The starting design is a 77-residue minibinder that lays its first and third helices against a bacterial HPr domain-containing protein.

Target sequence: MVKEIMLHSAEDLRQFMYLAMQSVEDIGVHTVEGKIADAKSILGLMALDYNKPVRVVTEDPHFLKQIDRWAE

Starting binder: SLEAEFELRYLPDLARAVAALYREQGREREAEEALRAAEEALRRGREEGDEEAIEEVFMELMEIAWRLAGERNRRNQ

This is the structural model for those sequences.
């Protein structure tokens, strides 16, 4: 399952991570350049470019609903 | 709280990310200060139950990491 989102601030990213940590499923974040990070890893997430939307890939439908607030 | 537990768990990783971003710019003192601020907030959170210290330092470091990573990403266009 995939959803495209845009994070606009450090607070958005903090809230995104907080939600991701409550999921028991793996959550991947993919950029258009082909980088991939674990949504539960701040080091991985800080390597990504947030000037463009990112693709969130997971099998957790509840998490995907929670991130609708950032959906594009 | 669940948010404080999240922040307590990830504060060391966040501080290391911030320190690494500062070091990319040759700003060793700021890197060390970020690490020390995280260590003190962790001590206050774990030993004294000071959830506010954890939250304040976590959010401050998140803002720094966001700004510095954004600057790096713009340079790498």
């Amino acid at each position: 399952m995939v959803k495209e989102i845009m994070l606009h601030s450090a607070e958005d990213l903090r809230q995104f991570m907080y939600l991701a940590m409550q999921s028991v499923e793996d959550i991947g974040v993919h950029t258009v350049e082909g980088k991939i990070a674990d949504a539960k890893s701040i080091l991985g997430l800080m390597a990504l470019d947030y000037n463009k939307p990112v693709r969130v890939v997971t099998e957790d439908p509840h998490f995907l609903k929670q991130i609708d607030r950032w959906a594009e | 709280s669940l948010e404080a537990e999240f922040e307590l768990r990830y504060l060391p990783d966040l501080a290391r990310a911030v320190a690494a971003l500062y070091r990319e710019q040759g700003r060793e003192r700021e890197a060390e200060e970020a690490l020390r601020a995280a260590e003190e907030a962790l001590r206050r959170g774990r030993e004294e139950g000071d959830e506010e210290a954890i939250e304040e330092v976590f959010m401050e470091l998140m803002e720094i990491a966001w700004r510095l990573a954004g600057e790096r990403n713009r340079r790498n266009q």

All structures and binding effects described here are computed, and none has been measured in an experiment.

On the binder's first helix, Phe6 rests against target Met17, Tyr18 and Met21, Leu2 and Glu3 also meet that tyrosine, and Glu7 forms a salt bridge with target Arg14. On the third helix, Trp66 lies across target Leu7 through Ala10, Leu13 and Tyr50, and Ala65 sits against target Met46. Further along, binder Arg72 and Asn73 hydrogen-bond to the target backbone at Met46 and Leu48, respectively. This design is the first baseline.

## Candidate 1: position 13

Mutating binder Asp13 to Met is predicted to impair binding severely. The aspartate only grazes target Ile42 and Leu43, whereas methionine settles against Leu43. Binder Glu7 gains a hydrogen bond to target Tyr18, but binder Arg72 loses its backbone bond, so the added packing may come at a cost elsewhere.

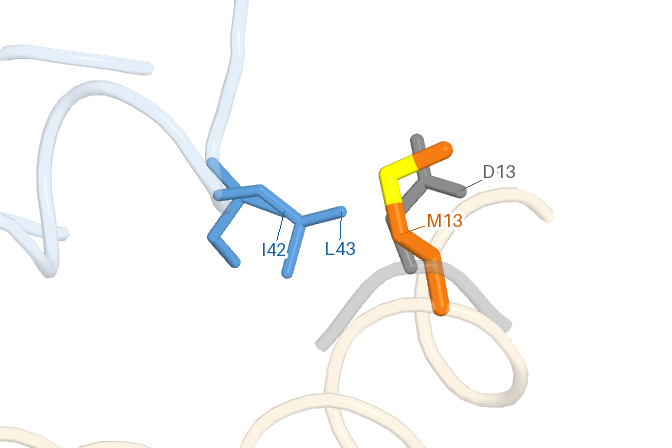
Binder Asp13 to Met beside target Ile42 and Leu43, with the old side chain gray, the new one orange and target residues blue. Throughout, dashed lines are the polar contacts of just the one model drawn; the discussion ignores those that don't recur across predictions.

## Candidate 2: positions 13 and 66

Asp13 to Leu with Trp66 to Phe comes out far behind in the prediction. Leucine scarcely reaches target Ile42, the smaller ring at 66 gives up target Leu7, and binder Arg72 again loses its bond. Either mutation could be responsible.

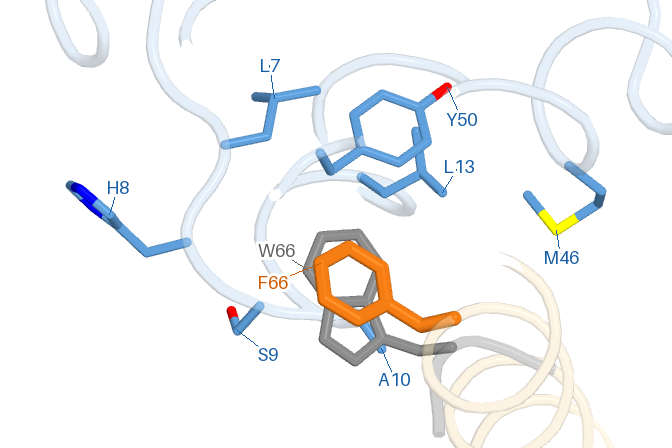
Trp66 to Phe among target Leu7 through Ala10, Leu13 and Tyr50.

## Candidate 3: position 17

Ala17 to Val is predicted to improve binding. Alanine just brushes target Leu43, while valine packs against both Leu43 and Met46, probably filling space over this hydrophobic patch. The mutation joins the baseline.

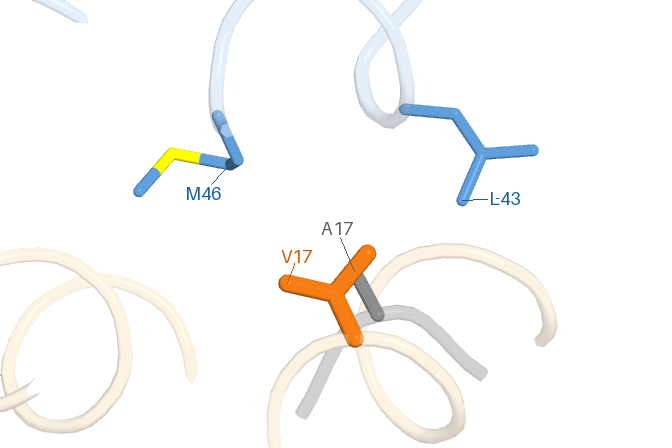
Ala17 to Val with target Leu43 and Met46.

## Candidate 4: positions 6 and 59

Together, Phe6 to Tyr and Met59 to Trp come out behind in the prediction. Tyrosine trades contact with target Tyr18 for a hydrogen bond to the backbone of target Ile42, and tryptophan keeps target Arg14 but drops Glu11. Binder Val17 also leaves target Leu43, suggesting a less favorable seating overall.

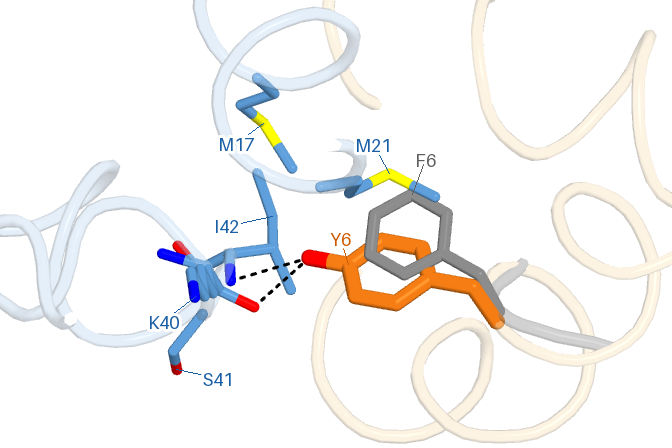
Phe6 to Tyr near target Met17, Met21 and Ile42, with the old binder superimposed on the new pose.

## Candidate 5: positions 54 and 60

With Ile54 to Leu and Glu60 to Leu, the design comes out ahead in the prediction. Neither third-helix position touches the target consistently, before or after, though binder Tyr10 gains packing against target Met17 and Lys40. The contacts offer no direct explanation, and the effect may run through the binder's own fold. Both mutations are carried forward.

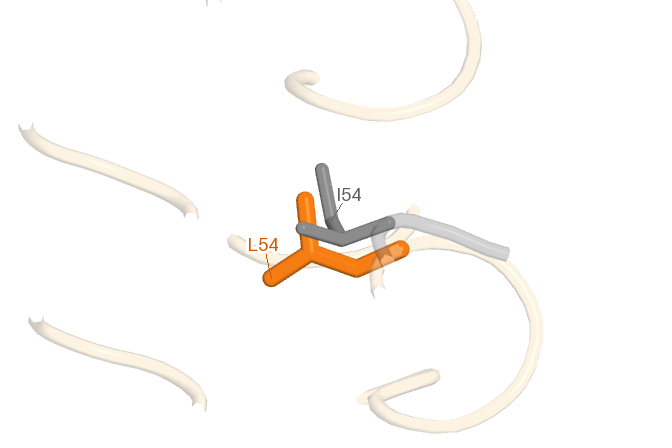
Ile54 to Leu, with no target residue near enough to show.

## Candidate 6: position 9

Arg9 to Lys leaves predicted binding about the same. Lysine keeps the positive charge and leans on target Met21, which arginine only skims. The baseline retains arginine.

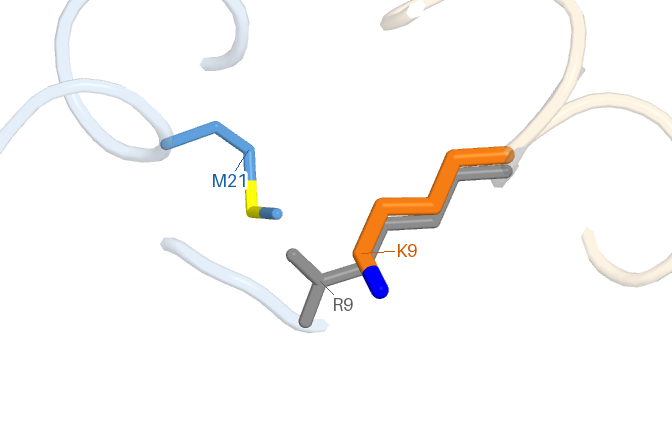
Arg9 to Lys beside target Met21.

## Candidate 7: position 13

Asp13 to Ile is predicted to impair binding. A glancing contact with target Ile42 becomes firmer, but binder Tyr10 loses its hold on target Met17 and Lys40. As with methionine, a hydrophobic residue here seems to disturb other contacts.

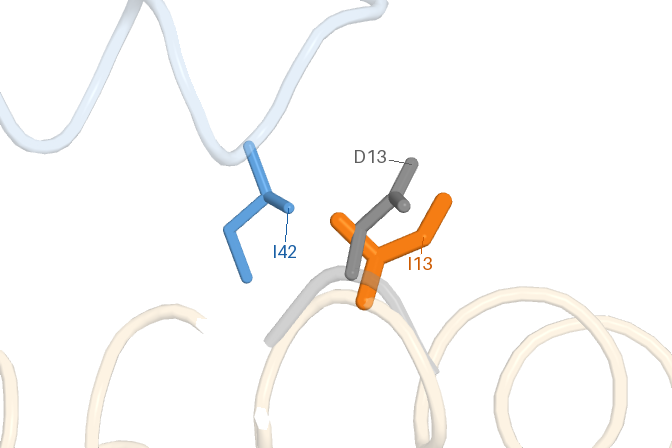
Asp13 to Ile next to target Ile42.

## Candidate 8: positions 10 and 77

Tyr10 to Glu with Gln77 to Ser comes out level in the prediction. Tyrosine touches target Met17, Met21 and Lys40 and bonds to the Lys40 backbone; glutamate instead packs against target Ile42 and bonds to its backbone, perhaps an even exchange. At the binder's tail, serine loses faint contacts with target Asp49 and Asn51. Neither mutation is kept.

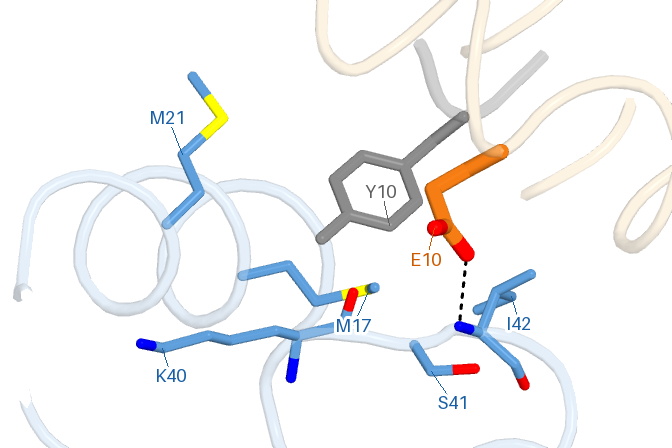
Tyr10 to Glu with target Met17, Met21, Lys40 and Ile42.

## Candidate 9: position 2

Leu2 to Trp falls far behind the baseline in the prediction. The indole keeps target Tyr18 and adds Gln22, while binder Tyr10 stops packing against target Met17 and Lys40. Its bulk may shift the first helix, though the contacts hardly explain so large a loss.

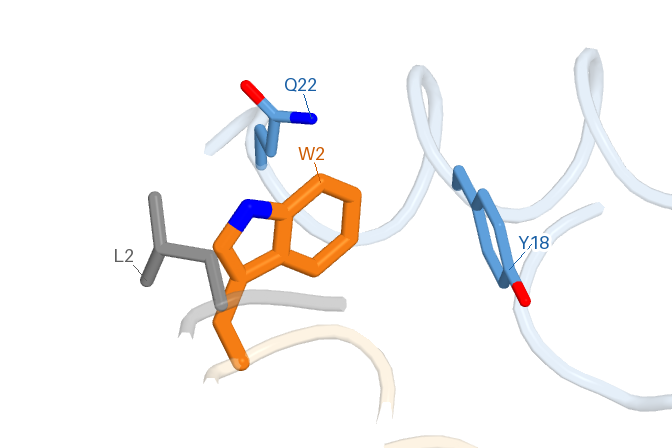
Leu2 to Trp beside target Tyr18 and Gln22.

## Candidate 10: position 65

Ala65 to Lys is predicted to impair binding greatly. Alanine fits directly against target Met46, where a long, charged chain is plausibly hard to accommodate. The modelled pose with lysine is too uncertain to confirm this.

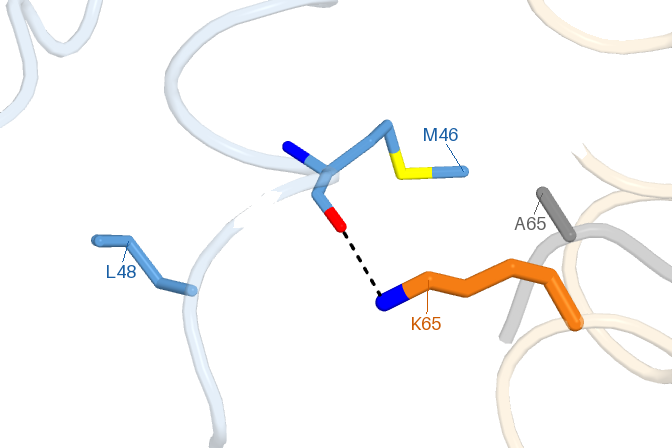
Ala65 to Lys near target Met46 and Leu48.

## Candidate 11: positions 2 and 66

Combining Leu2 to Met with Trp66 to Gln puts the design far behind in the prediction. Methionine preserves the contact with target Tyr18. Glutamine bonds to the backbone of target Ala10 but abandons target Leu7, His8, Ser9 and Tyr50. Losing the broad aromatic face is the likelier cause, although it is not tested alone.

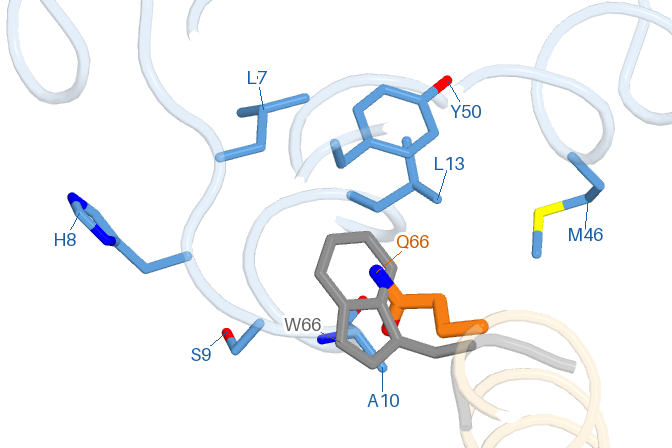
Trp66 to Gln among target Leu7 through Ala10, Leu13 and Tyr50.

## Candidate 12: positions 7 and 18

Glu7 to Tyr and Val18 to Ala together make little difference to predicted binding. In this baseline binder Glu7 has no stable target partner, and tyrosine only brushes target Arg14. Binder position 18 makes no lasting contact with the target in either form. The baseline stands.

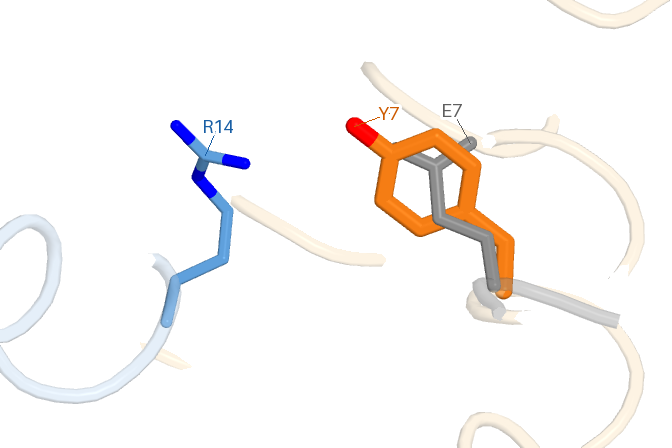
Glu7 to Tyr near target Arg14.

## Candidate 13: position 6

Changing Phe6 to Lys is predicted to impair binding sharply. Lysine holds target Met21 but loses Met17 and Tyr18, and binder Leu2 also parts from that tyrosine. A flexible, charged chain appears to be a poor substitute for a ring on this largely nonpolar surface.

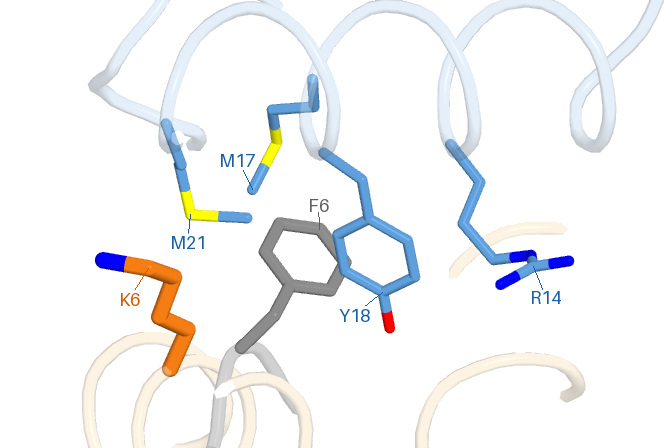
Phe6 to Lys with target Arg14, Met17, Tyr18 and Met21.

## Candidate 14: position 63

Predicted binding is essentially unchanged by Glu63 to Met. Both side chains rest on target Ala10, suggesting that this contact does not depend on charge. Glutamate stays.

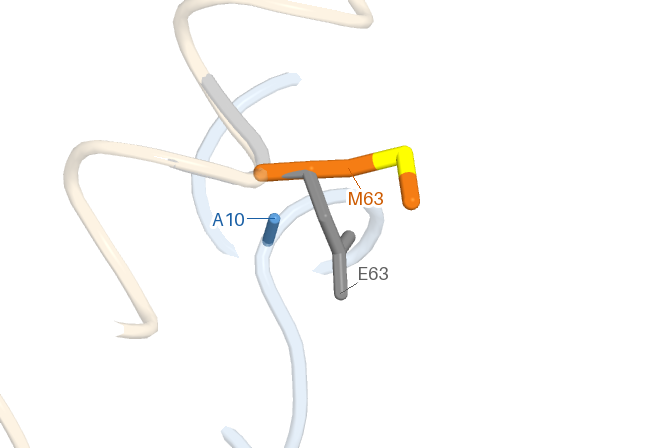
Glu63 to Met beside target Ala10.

## Candidate 15: position 10

Tyr10 to Val comes out ahead in the prediction. Valine gives up target Met21 and Lys40, including the backbone hydrogen bond, but keeps Met17 and picks up Ile42. Glutamate also reaches Ile42, so the advantage may lie in a compact, nonpolar group touching both of these hydrophobic target residues. Val10 enters the baseline.

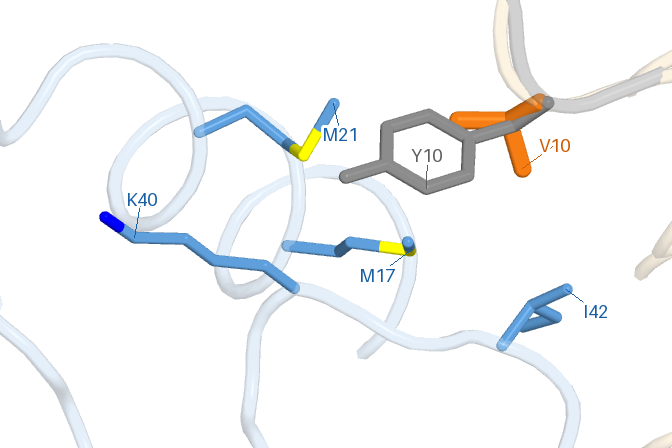
Tyr10 to Val with target Met17, Met21, Lys40 and Ile42.

## Candidate 16: positions 17 and 63

Val17 to Tyr with Glu63 to Tyr is predicted to impair binding. Binder Tyr17 keeps target Leu43 and Met46 but loses Ile42, which valine touches in this baseline. It bonds to the Met46 backbone as binder Arg72 lets go, possibly through competition. Binder Tyr63 only skims target Ala10, and the two mutations' effects cannot be separated.

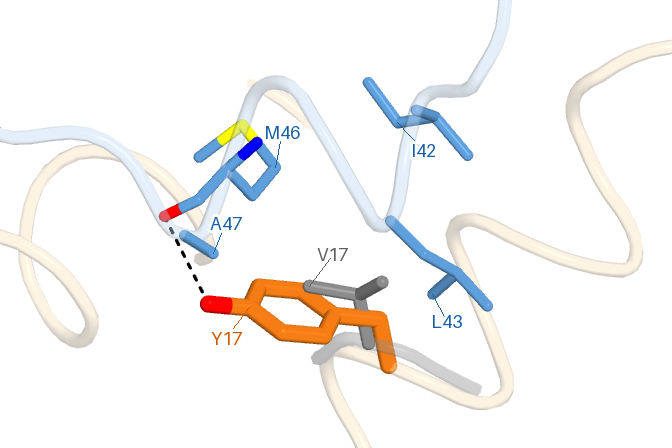
Val17 to Tyr near target Ile42, Leu43, Met46 and Ala47.

## What the target wants

The best design is candidate 15, far ahead of the start in the prediction. It carries Tyr10 to Val, Ala17 to Val, Ile54 to Leu and Glu60 to Leu.

Final binder: SLEAEFELRVLPDLARVVAALYREQGREREAEEALRAAEEALRRGREEGDEEALEEVFMLLMEIAWRLAGERNRRNQ

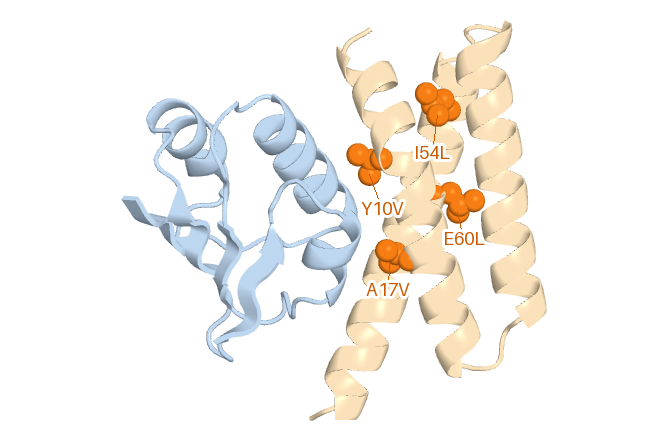
The final complex, with the target pale blue, the binder pale orange and side chains that differ from the start as orange spheres.

The predictions favor aromatic anchors with compact hydrophobic residues between them. Binder Phe6 covers target Met17, Tyr18 and Met21, and binder Trp66 spans the surface around target Leu7, Leu13 and Tyr50, although its replacements are tested only in pairs. Valines at 10 and 17, alongside binder Leu14, suit the patch formed by target Met17, Ile42, Leu43 and Met46. Leucines at binder positions 54 and 60 are favored as a pair, away from direct contact. The best model also keeps the salt bridge from binder Glu7 and the backbone hydrogen bonds from binder Arg72 and Asn73.

Binder positions 7, 9 and 63 tolerate some change. The predictions argue against lysine at 6 or 65, tryptophan at 2, hydrophobic replacements for Asp13 and, less certainly, a large ring at 17. A new local contact is worth judging by what happens to the rest of the interface.